# A minibinder on the surface of a DsbA-like protein

The binder covers a patch of helices and loops on a DsbA-like protein, where exposed phenylalanines and leucines lie among glutamines and other polar side chains. It is a 65-residue minibinder, and it meets this surface with three helices and a connecting loop.

Target sequence: MPQEQVAYQVSGHGQARLFELYLFVNPLGQDCRRVERELSRAIKQMPAKTDVHILCFTSQPLIARYMMQLGYEPQDLRHRNEIFQKIYSATLAYRAAGLQGKRRGRQYLYEMQSRINSDLERLTDEFLASLACDIGLDLALFESDRRSQYVKELYYRDQKIALEMKVQDTPSLIIFEQCSGDSGILLQGPMECQHILEQVDLLMDKTCCPRPTRLKLVATKK

Starting binder sequence: EKKYIIVRFGGKDYIFESDEFQQMNVEQMKEALKEQNPGTTDEEAEEILRIIFETKDLDDIRIVV

Predicted structure:
């Protein structure tokens, strides 16, 4: 029964290695929900200390997909803005929940994606509050926080980070390793626990001579 | 490399970097249009946006109206 990531330890000096993972998600999308689950599984098998950051990202291409699903004309500015406002509200709720604990925030996000199931009509202020109650958040604090200037600033900070990292779609996972000094690895689209761990293994390879088959697996998802 | 949205409307030029523009909401876009050409009315800004969004791909746009 493998409980250790034998292939993922740094050779040589015995130095502790630190990974930083940035997962960019649509707060309402089931494909992102699946990747969150796979990432959670991968984290349990990481060969080193791992910091995980889950950021919600929104863009006009994402909004256009919702416009098409709902049968709205692309130039319908009213409905385009309404879709943005729903995604924005969901993101603020995620960040507000996170102020009561990172795990609580991730639970909120995961449950929201499940219950909304890409049905934007279900995303209401009543829904956001009901979910907060269901997972045991302090409701008064949650309601105050999701309307606060501070949480709005967190939203804009997250969008700025996504732009700087050149994230164009969700889900996107960026993997950095502190000790290597190398640029991060970007995975886009559907990914599984094994794929994530394989990329971590490539980063830990000090000879920079990874097996060709692992390189080919990385190329299939960009 | 960097891609642009370029619109000429009513004799005025509006130029945005595609990645930054695509992260704006409609109200932010209208404000950005007015900052580039302060005489732009709300109605003109909305018409420009409708023309932009009729394009299927927002990555690299050149429109003359």
């Amino acid at each position: 029964m493998p409980q250790e990531q034998v292939a993922y330890q740094v050779s040589g000096h015995g130095q502790a290695r630190l990974f930083e993972l940035y997962l960019f998600v649509n707060p309402l999308g089931q494909d992102c929900r699946r990747v969150e689950r796979e990432l959670s599984r991968a984290i349990k098998q990481m060969p080193a200390k791992t910091d995980v950051h889950i950021l919600c990202f929104t863009s006009q291409p994402l909004i256009a997909r919702y416009m098409m699903q709902l049968g709205y004309e692309p130039q319908d500015l009213r409905h385009r803005n309404e879709i943005f406002q729903k995604i924005y509200s969901a993101t603020l709720a995620y960040r507000a929940a996170g102020l009561q604990g990172k795990r609580r925030g991730r639970q909120y996000l995961y449950e929201m994606q499940s219950r909304i199931n890409s049905d934007l009509e279900r995303l209401t202020d009543e829904f956001l509050a009901s979910l907060a109650c269901d997972i045991g958040l302090d409701l008064a604090l949650f309601e105050s926080d999701r309307r606060s200037q501070y949480v709005k600033e967190l939203y804009y900070r997250d969008q700025k980070i996504a732009l700087e990292m050149k994230v164009q779609d969700t889900p996107s996972l960026i993997i950095f390793e502190q000790c290597s000094g190398d640029s991060g690895i970007l995975l886009q689209g559907p990914m599984e626990c094994q794929h994530i761990l394989e990329q971590v293994d490539l980063l830990m390879d000090k000879t920079c001579c990874p097996r060709p088959t692992r390189l080919k697996l990385v190329a299939t998802k960009k | 490399e960097k891609k642009y949205i370029i619109v000429r409307f009513g004799g005025k030029d509006y130029i945005f970097e595609s990645d930054e523009f695509q992260q704006m909401n409609v109200e932010q876009m209208k404000e950005a249009l007015k900052e580039q050409n302060p005489g732009t009315t709300d109605e003109e800004a909305e018409e420009i946006l409708r023309i932009i969004f009729e394009t299927k791909d927002l990555d690299d746009i050149r429109i003359v109206v």

The binder's helix 1 lies against target residues F57, Q60, P61 and L163. The following loop and helix 2 reach the target's Q60, R80 and F84, while helix 3 covers its Q75 and L77 and also meets Q60 and R80.

Every structure here is predicted, and every statement about binding is inferred from those models rather than measured. Each step mutates the running best, which at first is the starting binder.

## Helices 1 and 3 and the start of helix 2

Step 1 combines E20Y with F53E, and the predicted grip on the target loosens sharply. In the starting binder, E20 rests against the target's L163, and F53 sits among the target's Q60, L77 and R80. The variant cannot be placed reliably, so there are no new contacts to read. Trading a well-packed aromatic ring for a carboxylate is a plausible cause, although E20Y may share the blame. Neither mutation is kept.

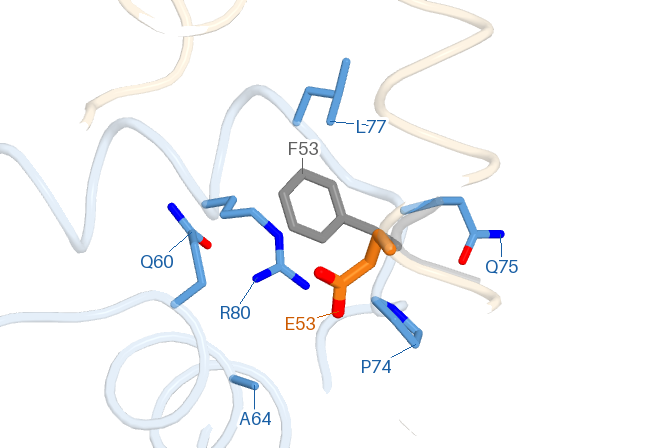
F53E is laid onto the earlier design's pose near target Q60, L77 and R80, with the old side chain in gray, the new one in orange and target residues in blue. Only one of the repeated predictions is pictured each time, with dashes for its possible hydrogen bonds; the text goes by what most predictions agree on, which may be fewer bonds.

Step 2 makes Q23L and E27D, and predicted affinity improves. In helix 1, the binder's Q23 already touches target F57 and L163; leucine keeps both and adds S59. In helix 2, E27 has no stable partner, and D27 only grazes the target's N81. A hydrocarbon side chain between hydrophobic neighbors seems the likelier source of the gain, but the mutations are not separated here. Both go into the new running best.

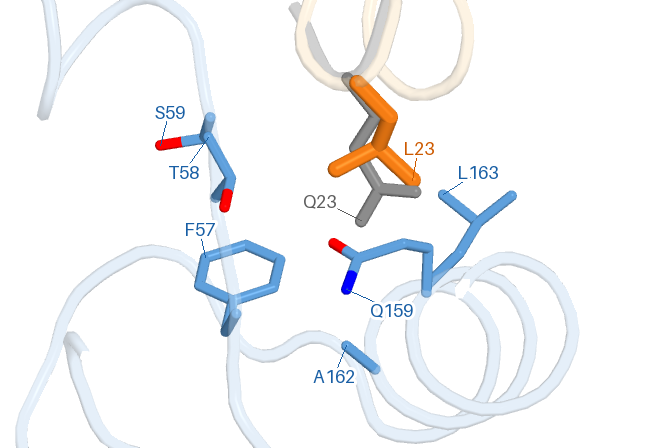
Q23L is shown with target residues including F57, S59 and L163.

Step 3 evaluates Q22K, and this binder is predicted to bind more strongly than the running best. Either residue, in helix 1, makes a main-chain hydrogen bond to the backbone of target Q60 and leans on P61. The contacts therefore do not explain the gain, though the added positive charge might contribute. K22 is carried forward with L23 and D27.

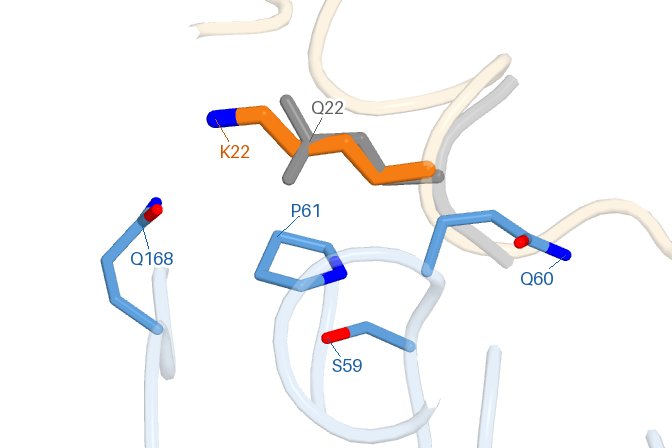
Q22K is shown beside target S59, Q60, P61 and Q168.

Step 4 changes the binder by L23V and F53I, and what follows is a large impairment of predicted binding. V23 still reaches target F57 and L163 but loses S59. I53 keeps target R80 and picks up P74, giving up Q60 and L77. Elsewhere, binder E54 leaves target Q75, while binder Q28 hydrogen bonds to Y156 and binder L58 meets Q60. The smaller, beta-branched side chains probably fill their sites less well, and both are dropped.

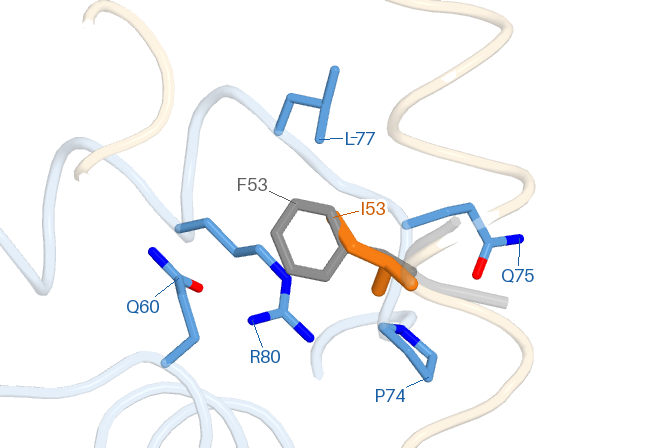
F53I is shown among target Q60, P74, Q75, L77 and R80.

In step 5, the D27M variant is predicted to perform on par with the running best. The aspartate's glancing contact with target N81 disappears, and methionine finds no lasting replacement. Position 27 thus seems to matter little, which points toward L23 as the useful part of step 2. D27 stays.

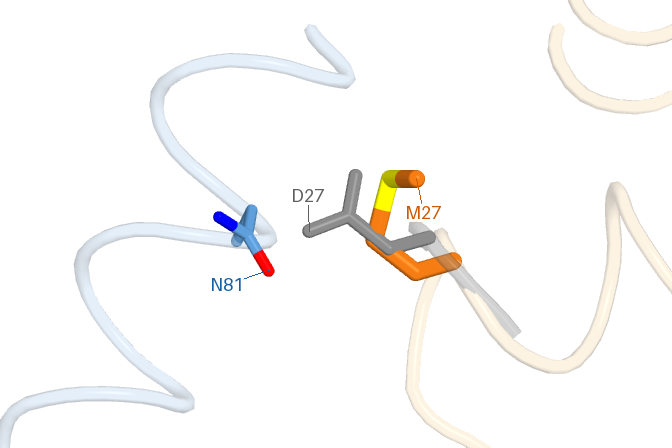
D27M is shown with target N81.

## Helix 3 and its partners in helices 1 and 2

Step 6 applies F53I and E54R, yielding a binder predicted to be looser. I53 touches target Q75 and R80 but again lacks the ring's contacts with Q60 and L77, while R54 lies against Q75 as the glutamate does. Binder L23, Q28 and L58 gain contacts with target Q159, Y156 and Q60, respectively, without making up the difference. The missing phenylalanine is the natural suspect, although it is again paired with another mutation. The running best stands.

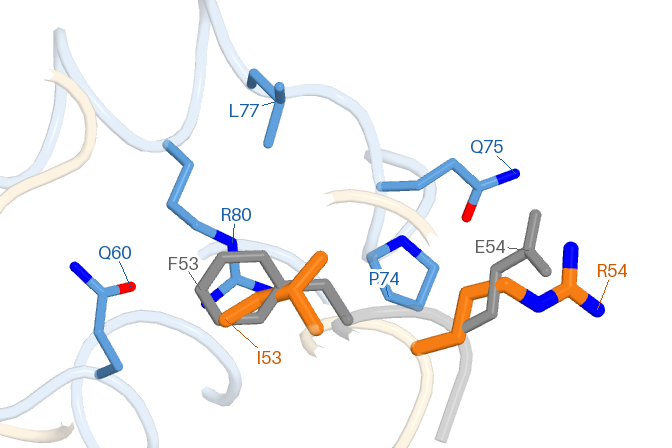
F53I and E54R are shown with target Q60, P74, Q75, L77 and R80.

With K22N and R50Y in step 7, the modelled grip loosens. N22 preserves the backbone hydrogen bond to target Q60 and the contact with P61, and also nestles against Q60. Y50 covers target Q75 and L77 as the arginine does. Binder D19 and L23 additionally reach target L163 and Q159, and binder V26 gains a backbone hydrogen bond with N81. These contacts do not account for the loss; each mutation removes a positive charge, which may matter. Neither is retained.

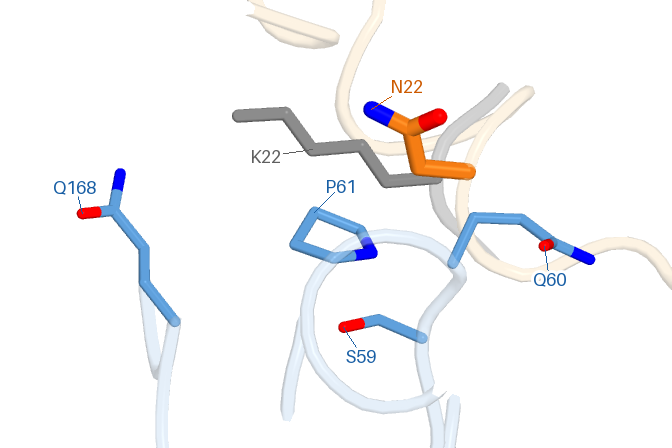
K22N is shown beside target S59, Q60, P61 and Q168.

After E54Y in step 8, predicted affinity is essentially unchanged. The glutamate rests on target Q75, whereas the tyrosine only brushes it, and binder K56 now meets target P74. The ring apparently finds little to bury itself against at this position. The running best keeps E54.

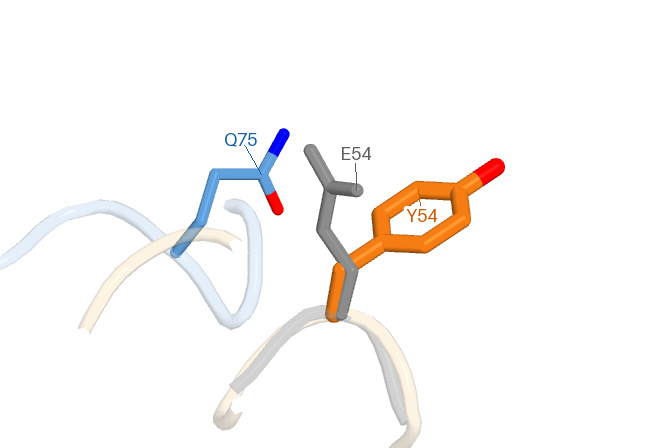
E54Y is shown with target Q75.

Step 9 evaluates V26I with E54N, and this binder is expected to bind about as strongly as the running best. In helix 2, isoleucine lies against target R80 and N81 just as valine does, so its extra carbon reaches no new partner. N54 only skims target P74 and Q75. Both positions appear to have some latitude, and neither mutation is carried forward.

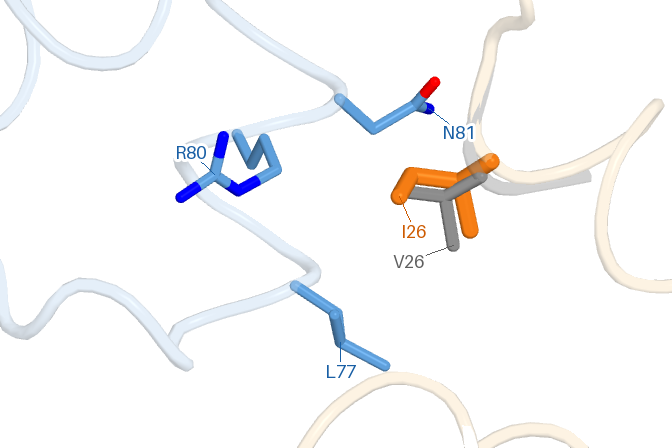
V26I is shown with target L77, R80 and N81.

## The loop after helix 1 and the surrounding helices

Step 10 introduces N25L and Q28K, and the computed consequence is a severe impairment of binding. In the running best, loop residue N25 lies against target F84, and Q28 in helix 2 lightly touches target Y156. The variant has no dependable placement on the target, so any explanation is tentative. Leucine might seem a good partner for F84, but an asparagine just before a helix often caps it, and leucine cannot. The new lysine could also be responsible. Both are set aside.

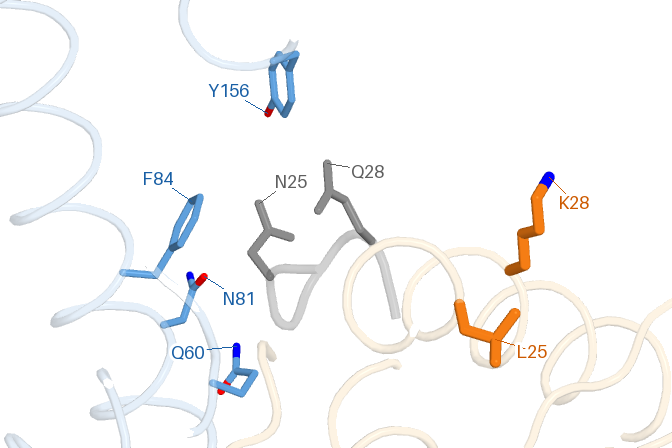
N25L and Q28K are laid onto the earlier design's pose with target Q60, N81, F84 and Y156.

In step 11, the variant carrying M24V and E46F is predicted to perform far worse than the running best. Beforehand, loop residue M24 makes a backbone hydrogen bond with target Q60, and E46 in helix 3 sits against target L77. Afterward, the model settles on no trustworthy binding position, so this step alone cannot say which mutation does the damage. Neither is kept.

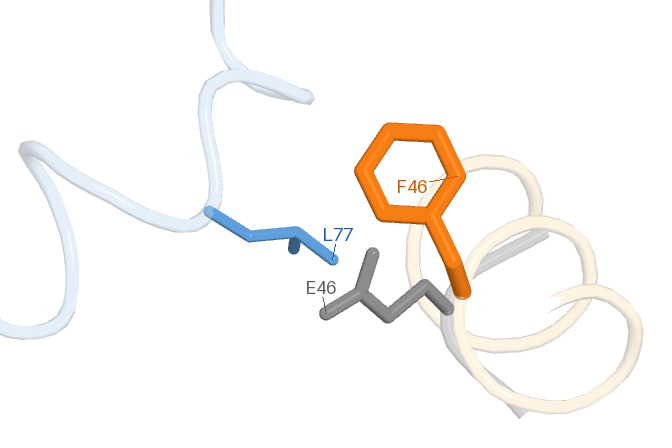
E46F is laid onto the earlier design's pose beside target L77.

M24F and Q28M, applied in step 12, yield a binder computed to be roughly equivalent to the running best. F24 keeps the backbone hydrogen bond with target Q60, and M28 settles more fully against target Y156 than the glutamine does. A bulky ring thus seems acceptable at position 24, perhaps because the interaction runs through the main chain. With no net gain, M24 and Q28 remain.

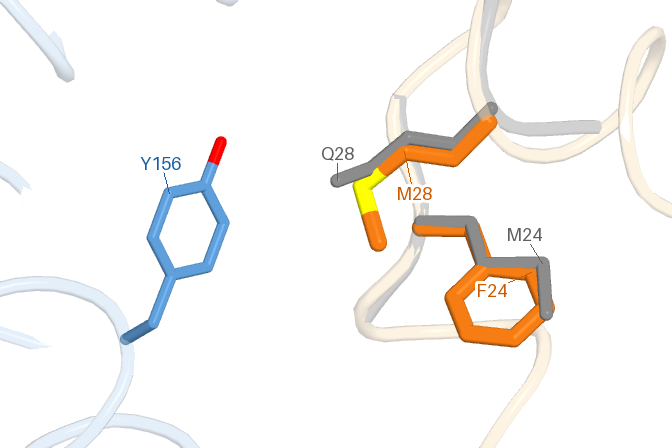
M24F and Q28M are shown with target Y156.

Step 13 pairs K22Q with V26I, and the predicted grip slackens. Binder position 22 retains its contacts with target Q60 and P61, and position 26 those with R80 and N81, so the contacts offer no explanation. However, V26I appears tolerated in step 9, and K22Q reverses the gain isolated in step 3. Losing the lysine is therefore the probable cause, and the running best is unchanged.

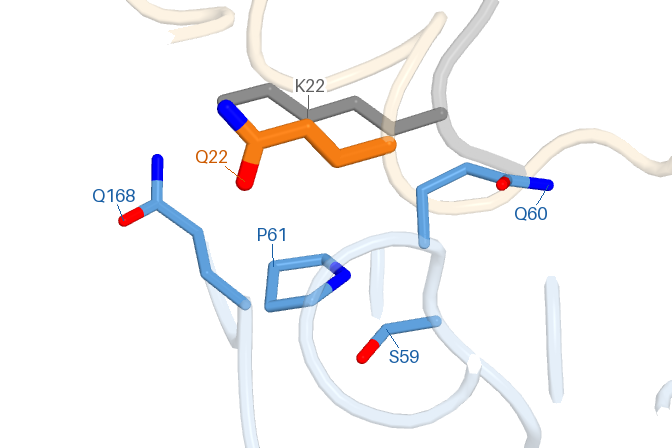
K22Q is shown beside target S59, Q60, P61 and Q168.

Step 14 makes M24V alone, and predicted affinity is greatly reduced. The backbone hydrogen bond with target Q60 survives, but the binder shifts and its L23 loses target F57. Valine branches right next to the main chain, unlike methionine or phenylalanine, and may distort the loop that positions helix 1. This mutation could be enough to explain step 11, leaving the effect of E46F unknown. M24 stays.

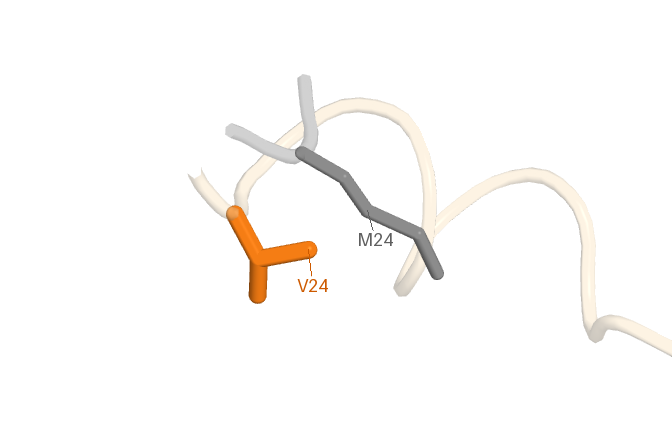
M24V is shown with no target residue close enough to be drawn.

## Helix 3 against target L77

Step 15 evaluates L49D, and this binder is predicted to bind far more weakly than the running best. The leucine lies against target L77; aspartate still touches it and forms a salt bridge with target R80. Yet binder R50 and F53 both lose L77, and binder M29 loses target Q60. New contacts from binder D19, L23 and V26 to target L163, Q159 and L77 do not compensate. Placing a charge in this hydrophobic cluster probably costs more than the salt bridge returns, and L49 is retained.

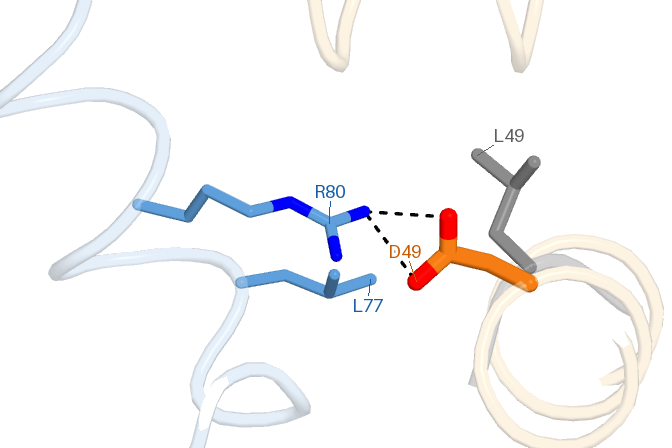
L49D is shown with target L77 and R80.

## The whole interface

The best design in the series is the one from step 3, carrying Q22K, Q23L and E27D. Its predicted binding is far better than that of the starting binder, and its interface is modelled with confidence.

Final binder sequence: EKKYIIVRFGGKDYIFESDEFKLMNVDQMKEALKEQNPGTTDEEAEEILRIIFETKDLDDIRIVV

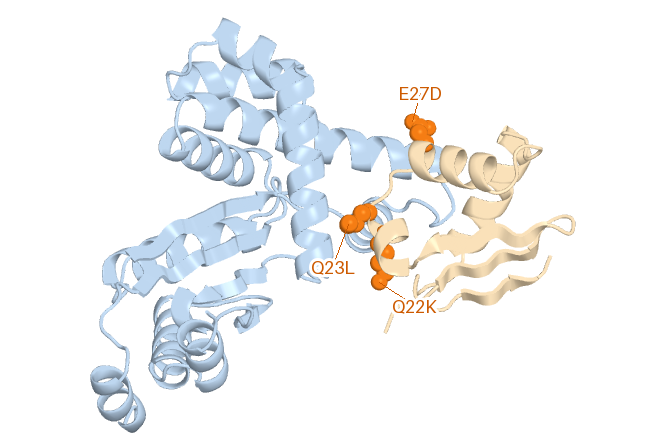
The final complex is shown with the target in pale blue, the binder in pale orange and the side chains changed by Q22K, Q23L and E27D as orange spheres.

In helix 1, the predictions favor lysine at binder position 22, whose backbone bonds to target Q60, and leucine at 23, against target F57, S59 and L163. In the loop, they favor a residue without beta branching at 24, such as methionine or phenylalanine, and tentatively the asparagine at 25. In helix 3, they favor leucine at 49 against target L77 and phenylalanine at 53, spanning target Q60, L77 and R80, although the evidence for 23, 25 and 53 comes from paired mutations. Binder positions 27 and 54 accept quite different side chains, and 26 appears to take valine or isoleucine.

The models argue against acidic residues at 49 or 53, valine at 24, and smaller beta-branched replacements at 53 and possibly 23. They favor preserving the hydrophobic packing around target F57 and L77 over gaining a hydrogen bond or salt bridge at its expense.